A binder that covers a protein surface of mixed character has two chemical problems to solve at once. It must shield nonpolar side chains from water, and it must find partners for any charged or backbone groups that it buries along with them. The target here, a DUF2007 domain-containing protein from a Deltaproteobacteria bacterium, presents such a site, with leucines and valines lying beside acidic residues. The binder is an antibody Fv. Nothing in this account is measured: every structure and every outcome is a computed prediction.

Target sequence: MAVIRLPEIEEIFTVLERLGVSREAVVIPLTKHDPGTARVLADERVEIVAPESATVAAWLPTLETLLRELLAGRAED

Starting Fv: VH: QVQLQESGPGLVKPSETLSLTCTVSGGSISSSNYFWGWIRQPPGKGLEWIGSIDYTGSAYYNPSLKSRVTISVDTSKNQFSLKMNSMTAADTAVYYCARLHRRRIRETQPQSYFYLDYWGQGTLVTVSS VL: QSALTQPPSVSGAPGQRVAISCTGSSANRFQYGKAHWYQQLPRTAPKLLIYGNSKRASGVPDRFSGSQSGTSASLVITGLQPEDEADYFCQSKVVFTMIQVFGTGTKVTVL

Folding the sequences together gives this model.
């Protein structure tokens, strides 16, 4: 299983900063899983799981879309 | 009808700890639909959320106050409490307890918003030597 | 990080319309697009007025209405009455947190 590395976490943080999301509001598991996900936890924090099949850099536009949908409350329709 | 009532001292000396209790009547504190909160208002100023707690004891705090605030819940007494240490003159305010009504955006999702549907009458706490 | 911004005061004559804005300072301060409003009469506790942008709390007259668009929410009072003279606060929460944030407050004066 691929493991997320510190530079990749920093890339995710740039998306968070652009969206006004605190780093303390997210959980980033070490183990990558396809297709990559973002979901809201019971305490309102967001779990972000990076994909195996793409670099984090290439995935960031997808992550931003996922986070914007969660912010709007439209992630499942 | 649900009612909330603050109780505790109205005068606290500088550097000492404020201790307030909110008693809930007309409804149970033990529900996943509600959080229980403390809000304060300095005289002539706006509202500041201090923190909230659910009936399981999970608490959340205003980051600016977190280092000196503890909120607790006692479900057997239908009460929740505020302790704030290291009080100063800047902490002089009316302190309110309130119920936060949790609303899920969709029933199958955890995303929620909160509004304060019942408030206590408030208690003035003055910090003076 | 930052409070929701409201005008400090608005005024109107009896029967007139007043509007109070509530503006987030950075993206999506209205978690899930929801803002809530409270009325505080002089020397009393706040009470819930509007929740979920536009839903009136029990007993609130229909001359109170609310809306939300973009980074801004609005409370409108039509048919302004002397008893509407009060402070009004908006509220929402910080994105992906349990942190509640109030607006700076607006004093409504009835002339």
């Amino acid at each position: 299983m691929a493991v997320i590395r510190l530079p990749e976490i920093e890339e995710i943080f740039t998306v968070l900063e652009r969206l006004g999301v605190s780093r303390e509001a997210v959980v980033i598991p070490l183990t990558k899983h396809d297709p990559g996900t973002a979901r809201v936890l019971a305490d309102e924090r967001v779990e972000i799981v990076a994909p195996e099949s793409a670099t984090v850099a290439a995935w960031l536009p997808t992550l931003e879309t996922l986070l914007r949908e969660l912010l709007a409350g439209r992630a499942e329709d | 009808q649900v009612q909330l009532q603050e109780s505790g001292p109205g005068l606290v000396k500088p550097s000492e700890t404020l201790s307030l209790t909110c008693t809930v009547s007309g409804g149970s504190i033990s529900s996943s639909n509600y959080f229980w909160g403390w809000i304060r208002q300095p005289p002539g100023k706006g509202l500041e959320w201090i923190g909230s707690i659910d009936y399981t004891g999970s608490a959340y705090y205003n980051p600016s106050l977190k280092s000196r605030v503890t909120i607790s819940v006692d479900t057997s007494k239908n009460q929740f409490s505020l302790k704030m240490n290291s009080m100063t003159a800047a902490d002089t305010a009316v302190y309110y307890c309130a119920r936060l009504h949790r609303r899920r955006i969709r029933e199958t999702q955890p995303q929620s918003y909160f509004y304060l549907d019942y408030w206590g009458q408030g208690t003035l706490v003055t910090v003076s030597s | 990080q930052s409070a929701l911004t409201q005008p400090p005061s608005v005024s109107g004559a009896p029967g007139q319309r007043v509007a109070i804005s509530c503006t987030g300072s950075s993206a999506n301060r209205f978690q899930y697009g929801k803002a809530h409003w409270y009325q505080q009469l002089p020397r009393t506790a706040p009470k819930l007025l509007i929740y979920g942008n536009s839903k009136r709390a029990s007993g609130v007259p229909d001359r109170f209405s609310g809306s939300q668009s973009g980074t801004s929410a609005s409370l409108v009072i039509t048919g302004l009455q002397p008893e509407d003279e009060a402070d009004y606060f908006c509220q929402s929460k910080v994105v992906f947190t349990m942190i509640q944030v109030f607006g700076t407050g607006t004093k409504v004066t009835v002339l």

Residues are numbered sequentially along each chain, not by an antibody convention. Binder residues are labelled VH or VL, and unlabelled residues belong to the target.

In the starting model, VL Phe96 of CDR-L3 rests among Val21, Val40, Val46, Leu70 and Leu71. Glu44 forms a salt bridge with VL Lys93 and hydrogen bonds with VL Tyr32 and the backbone of VH Ser112, while CDR-H3 also reaches Val40, Leu41 and Gly73. Each trial is compared with the parent, meaning the best design up to that point.

## Trial 1: VL Y32D

VL Y32D leaves predicted binding essentially unchanged. The tyrosine, in CDR-L1, hydrogen-bonds to Glu44 and lies against Gly73. Aspartate, short and negatively charged, pairs with Arg74 instead. The pose shifts, bringing VH Arg106 to Gly73 and VL Gln31 to Leu71, but drawing VL Val95 off Leu71 and VL Phe96 off Val40. The gains and losses appear to cancel, and the parent is retained.

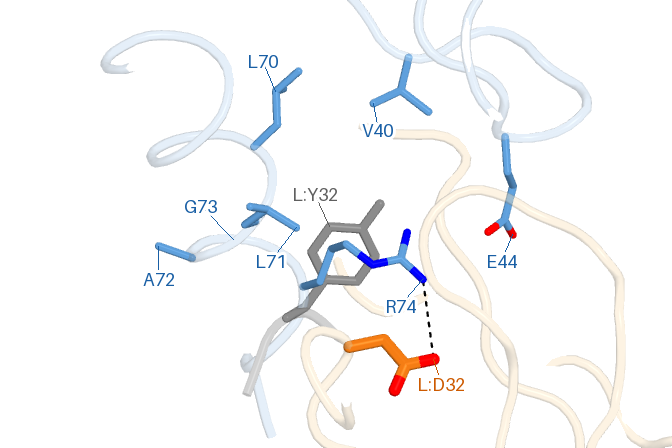
VL Y32D near Glu44, Gly73 and Arg74, with the old side chain in gray, the new one in orange and target residues in blue. The close-ups each come from a single predicted structure, whose polar contacts are dashed; the discussion ignores those that don't recur across predictions.

## Trial 2: VL F96Y

With VL F96Y, predicted affinity decreases sharply. The phenylalanine touches five aliphatic side chains, whereas the tyrosine variant cannot be placed reliably on the target. Tyrosine adds only a hydroxyl group, but that group needs both room and a hydrogen-bonding partner, and this nonpolar cluster may offer neither. The substitution is discarded.

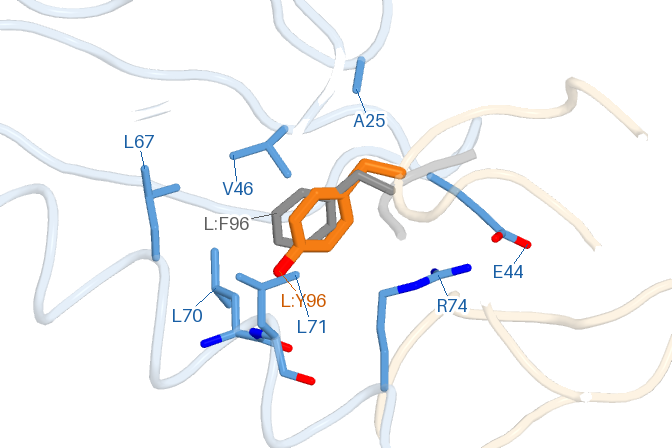
VL F96Y among target residues including Val46, Leu67, Leu70 and Leu71.

## Trial 3: VL F96L

The VL F96L variant is predicted to bind much more weakly. Again a well-defined set of contacts gives way to an uncertain binding mode. Leucine is nonpolar but smaller and branched, so hydrophobicity alone does not seem sufficient: the size and flat shape of the phenyl ring probably matter too. The parent keeps its phenylalanine.

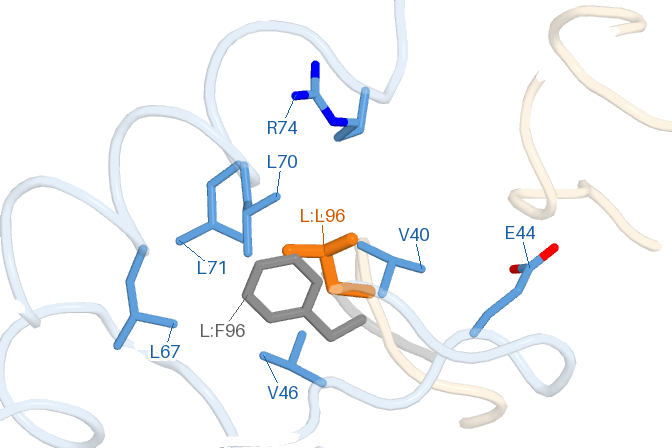
VL F96L with Val40, Val46, Leu70 and Leu71 nearby.

## Trial 4: VH P110K

VH P110K makes little difference to predicted affinity. The proline, in CDR-H3, sits against Val40 and Leu41, while the flexible lysine only grazes Val40 and Glu44. In the shifted pose, VH Ser112 gains a hydrogen bond to Glu44 and VH Ile105 meets Arg74. Against this, VL Tyr32 loses its hydrogen bond, two CDR-L3 nonpolar contacts lapse, and VH Glu107 approaches the like charge of Glu76. The exchange brings no net benefit and is not adopted.

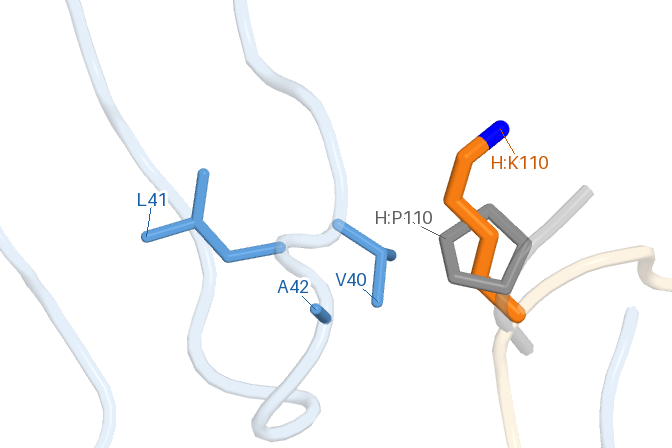
VH P110K beside Val40, Leu41 and Ala42.

## Trial 5: VL A27L/Q31W

The pair VL A27L/Q31W is predicted to destabilize the complex. Both original CDR-L1 residues are peripheral, the alanine brushing Leu19 and the glutamine brushing Glu44 and Leu71. Larger nonpolar side chains could in principle bury more surface, but the variant yields no dependable model of the complex. Crowding is one possible cause, although the blame cannot be assigned to either substitution. Neither is kept.

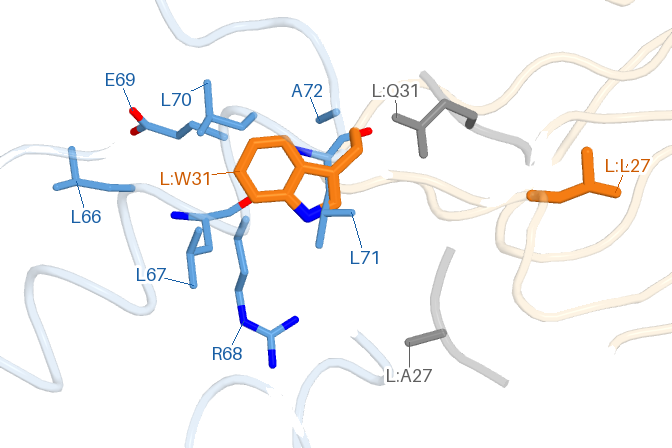
VL A27L/Q31W, laid onto the parent's pose, near the target segment from Leu66 to Ala72.

## Trial 6: VL T97S

Predicted binding is stronger with VL T97S. The threonine, next to VL Phe96, makes glancing contact with Ala25 and Glu44, and the serine is equally lightly engaged with Asp43 and Glu44. Elsewhere, VL Tyr32 now presses against Glu44. Removing a methyl group while keeping the hydroxyl may let the loop settle beside the acidic pair, though such small contact changes do not fully explain the gain. This variant becomes the parent.

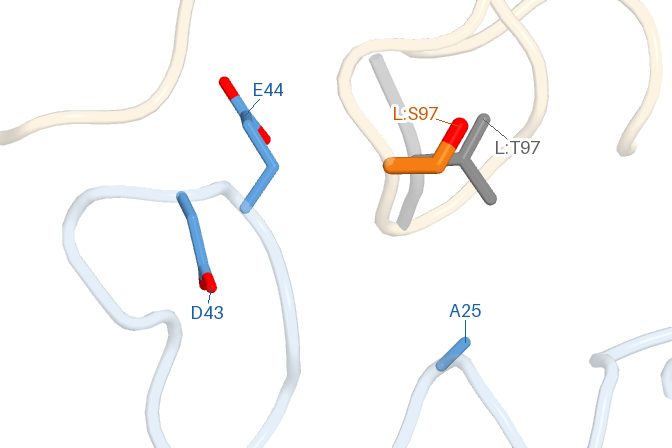
VL T97S next to Ala25, Asp43 and Glu44.

## Trial 7: VH R103L and VL F96W

Combining VH R103L with VL F96W gives a design far inferior by the score. The arginine, in CDR-H3, has no persistent target contact, whereas the phenylalanine still holds its five nonpolar neighbors. With both replaced, the binding mode is unresolved. An oversized indole ring is the natural suspect, given the earlier results at VL position 96, but the lost positive charge may also contribute. The parent stands.

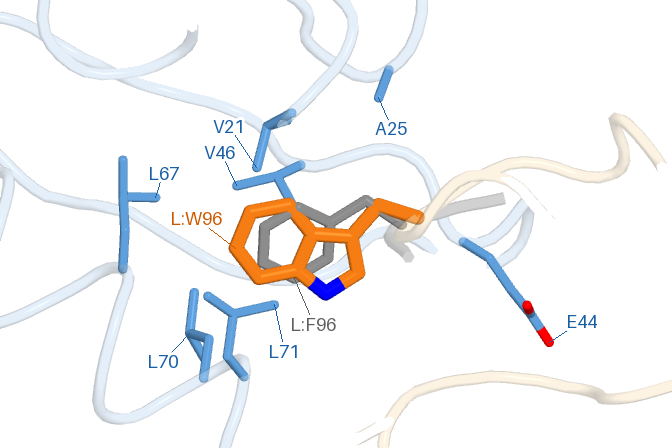
VL F96W amid Val21, Val46, Leu67, Leu70 and Leu71.

## Trial 8: VH I105P and VL Q31E

VH I105P together with VL Q31E greatly increases predicted affinity. In the current parent, the isoleucine of CDR-H3 contacts Arg74, and the proline reaches both Gly73 and Arg74. The glutamine hydrogen-bonds to Glu44, whereas the glutamate, which would repel that carboxylate, makes no lasting contact.

The pose also changes. VH Pro110 leaves Val40 and Leu41, and VH Gln111 leaves Val40. VH Arg102 now forms a salt bridge with Glu44 and a hydrogen bond to the Ala42 backbone, and VH Arg103 pairs with Glu76. Proline may restrict the loop to a shape that presents these arginines, or the glutamate may free Glu44 for a new partner. The two effects cannot be separated, and both substitutions pass into the new parent.

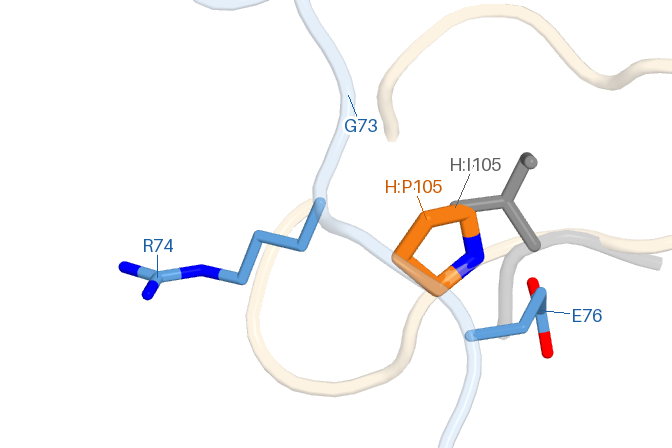
VH I105P alongside Gly73, Arg74 and Glu76.

## Trial 9: VH R104M/Q111N

VH R104M/Q111N is predicted to destabilize the complex severely. In the rearranged CDR-H3, the arginine forms a salt bridge with Glu44, and neutral methionine makes no regular contact. The glutamine lies against Leu71 and hydrogen-bonds to its backbone, while its own backbone bonds to that of Leu70. Asparagine, one methylene shorter, merely skims these leucines and Glu44. VH Arg102 also loses its bond to Ala42, and VH Pro110 moves from Gly73 to Val40. Lost charge and lost reach are both plausible causes, and the pair is rejected.

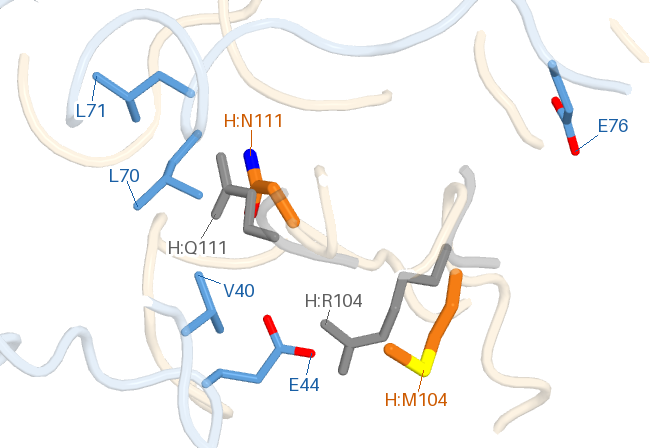
VH R104M/Q111N in the vicinity of Glu44, Leu70, Leu71 and Glu76.

## Trial 10: VL A27N/V95A

The VL A27N/V95A variant is predicted to bind more tightly. VL position 27 remains on the fringe of Gly20 with either side chain. In CDR-L3, the valine's contact with Leu71 gives way to the alanine's lighter touch on Gly20, Ala25 and Leu71. The new interactions belong to VL Arg29, which hydrogen-bonds to the Arg18 backbone and rests against Leu19. A smaller neighbor or an altered CDR-L1 shape may allow this approach, but neither substitution is tested alone. Both are carried forward.

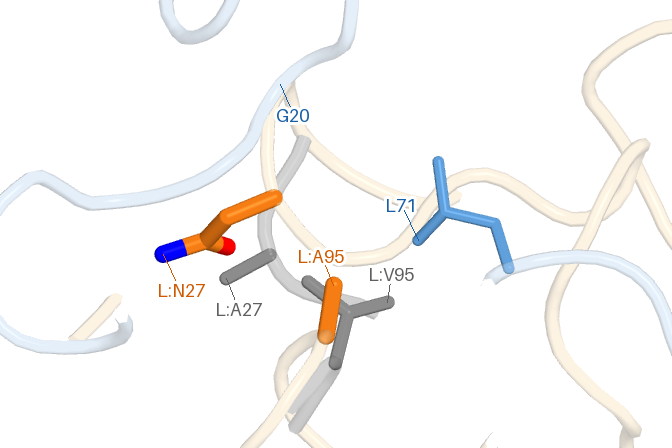
VL A27N/V95A near Gly20 and Leu71.

## Trial 11: VL F96S

Predicted binding is far weaker after VL F96S. Where the ring fits closely among three valines and two leucines, the small, polar serine makes only faint contacts. VH Gln111 gains a hydrogen bond to the Glu44 backbone but loses its bond to Leu71, VH Arg102 releases Ala42, and VL Arg29 leaves Leu19. The spread of these losses suggests that the phenyl ring helps position the surrounding loops. The parent is unchanged.

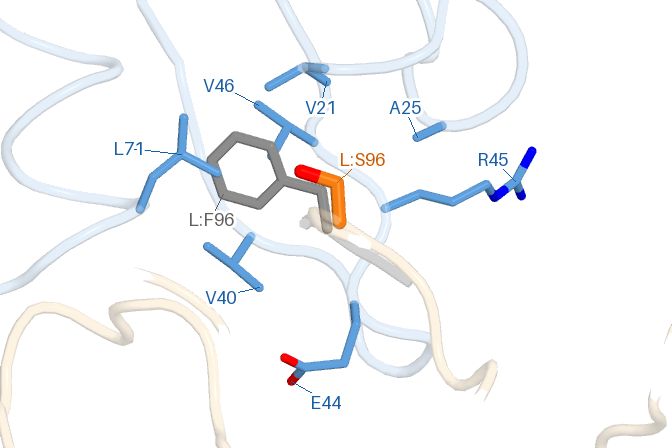
VL F96S surrounded by Val21, Val40, Val46 and Leu71.

## Trial 12: VH P110S

By the score, VH P110S is on a par with the parent. The proline now contacts Leu70 and Gly73, and serine retains only Leu70, while VH Arg103 gains a salt bridge with Asp77. As with lysine earlier, the interface seems able to adjust to the loss of this ring. With no clear advantage to serine, the proline stays.

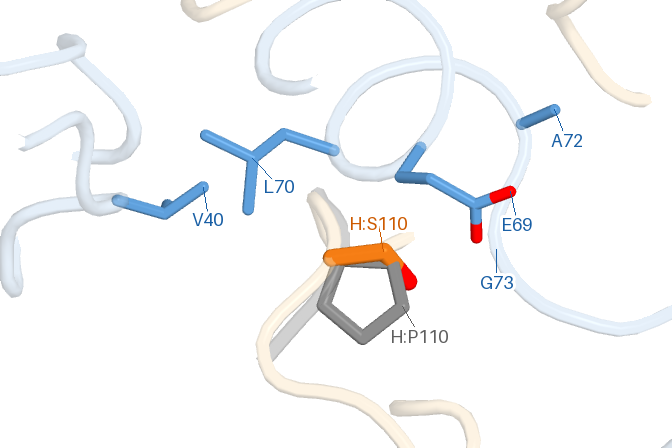
VH P110S close to Leu70, Ala72 and Gly73.

## Trial 13: VH Y113F and VL S97N

When VH Y113F accompanies VL S97N, predicted affinity decreases steeply. Neither aromatic residue at this CDR-H3 position engages the target consistently, and asparagine, like serine, only brushes Asp43 and Glu44. Direct contacts therefore explain little. Farther away, VH Arg102 and VL Arg29 lose their hydrogen bonds to the target backbone and VH Gln111 loses its packing against Leu71, with only a VL Arg29 contact to Gly20 in return. The larger asparagine may displace CDR-L3, consistent with the preference for serine over threonine, or the tyrosine hydroxyl may support CDR-H3. Both substitutions are dropped.

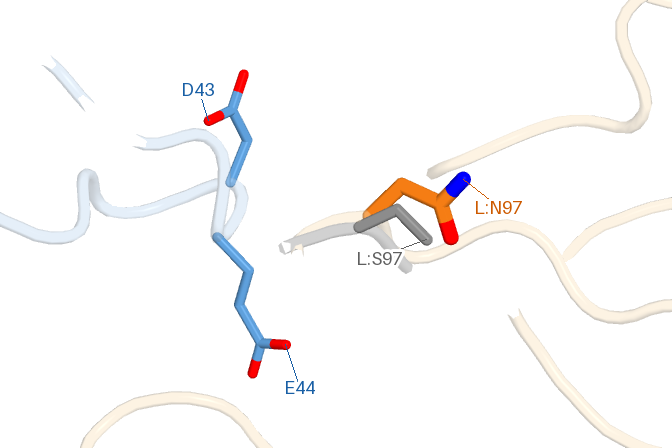
VL S97N facing Asp43 and Glu44.

## Trial 14: VH R106F

VH R106F has no appreciable effect on predicted binding. Neither the arginine nor the phenylalanine holds a stable contact with the target. This CDR-H3 position probably faces mostly solvent, which would explain its indifference to so large a chemical change. The parent is kept.

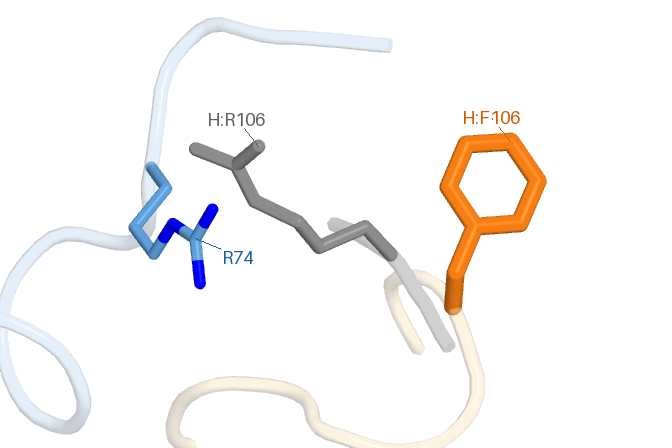
VH R106F shown with Arg74.

## Trial 15: VH Y60N and VL N27S

Predicted affinity stays about level with VH Y60N and VL N27S. The tyrosine, in CDR-H2, lies against Asp43, a contact that the shorter asparagine does not maintain. Serine at VL position 27 grazes Gly20 just as asparagine does. Unless their effects offset each other, both side chains seem to contribute little, and the variant does not displace the parent.

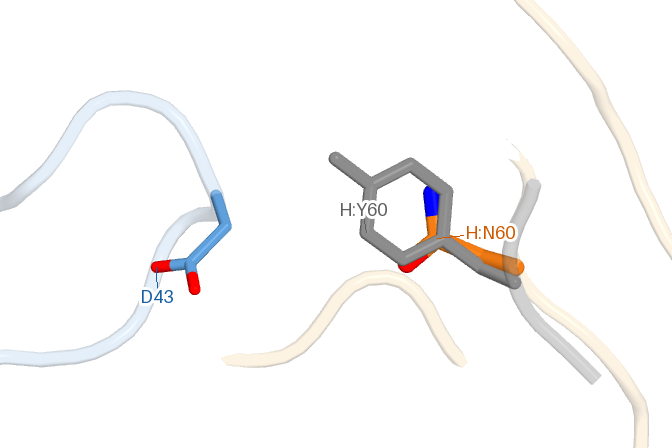
VH Y60N in relation to Asp43.

## What the site asks of a binder

The best design comes from trial 10 and is predicted to bind far more tightly than the starting Fv, with a confidently modelled interface. It carries VH I105P and VL A27N/Q31E/V95A/T97S.

Final Fv: VH: QVQLQESGPGLVKPSETLSLTCTVSGGSISSSNYFWGWIRQPPGKGLEWIGSIDYTGSAYYNPSLKSRVTISVDTSKNQFSLKMNSMTAADTAVYYCARLHRRRPRETQPQSYFYLDYWGQGTLVTVSS VL: QSALTQPPSVSGAPGQRVAISCTGSSNNRFEYGKAHWYQQLPRTAPKLLIYGNSKRASGVPDRFSGSQSGTSASLVITGLQPEDEADYFCQSKVAFSMIQVFGTGTKVTVL

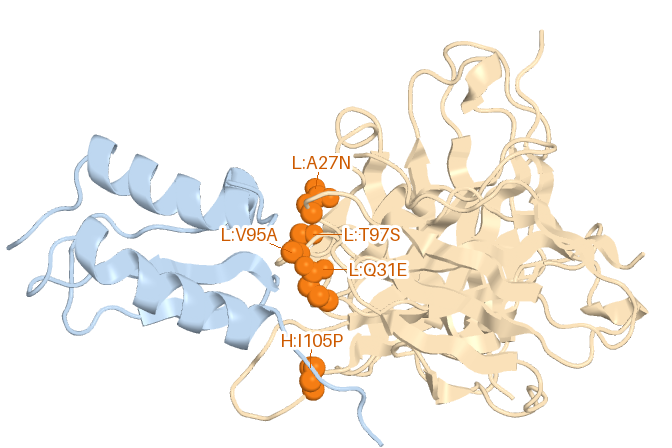
The final complex, with the target in pale blue, the binder in pale orange and side chains that differ from the start as orange spheres.

The predictions favor, above all, a phenylalanine at VL position 96, set among Val21, Val40, Val46, Leu70 and Leu71. Tyrosine, leucine and serine each fare far worse, as does tryptophan in the one combination tried.

Around this nonpolar center, they favor cations and hydrogen-bond donors for Glu44, supplied by VH Arg102, VL Lys93 and VH Ser112. The target's backbone offers further partners: Ala42 for VH Arg102, Leu70 and Leu71 for VH Gln111, and Arg18 for VL Arg29. Long polar side chains suit these places, and the combined loss of VH Arg104 and VH Gln111 is costly.

The models also prefer a small serine at VL position 97. They favor VH Pro105 with VL Glu31, and VL Ala95 with VL Asn27, though only as tested pairs. VH positions 106 and 110 tolerate the changes tried, as VH position 60 appears to. The changes to avoid, on these predictions, are replacing the central phenyl ring, adding bulk at VL positions 27 and 31 together, and disturbing the loops that reach Glu44 and the target's backbone.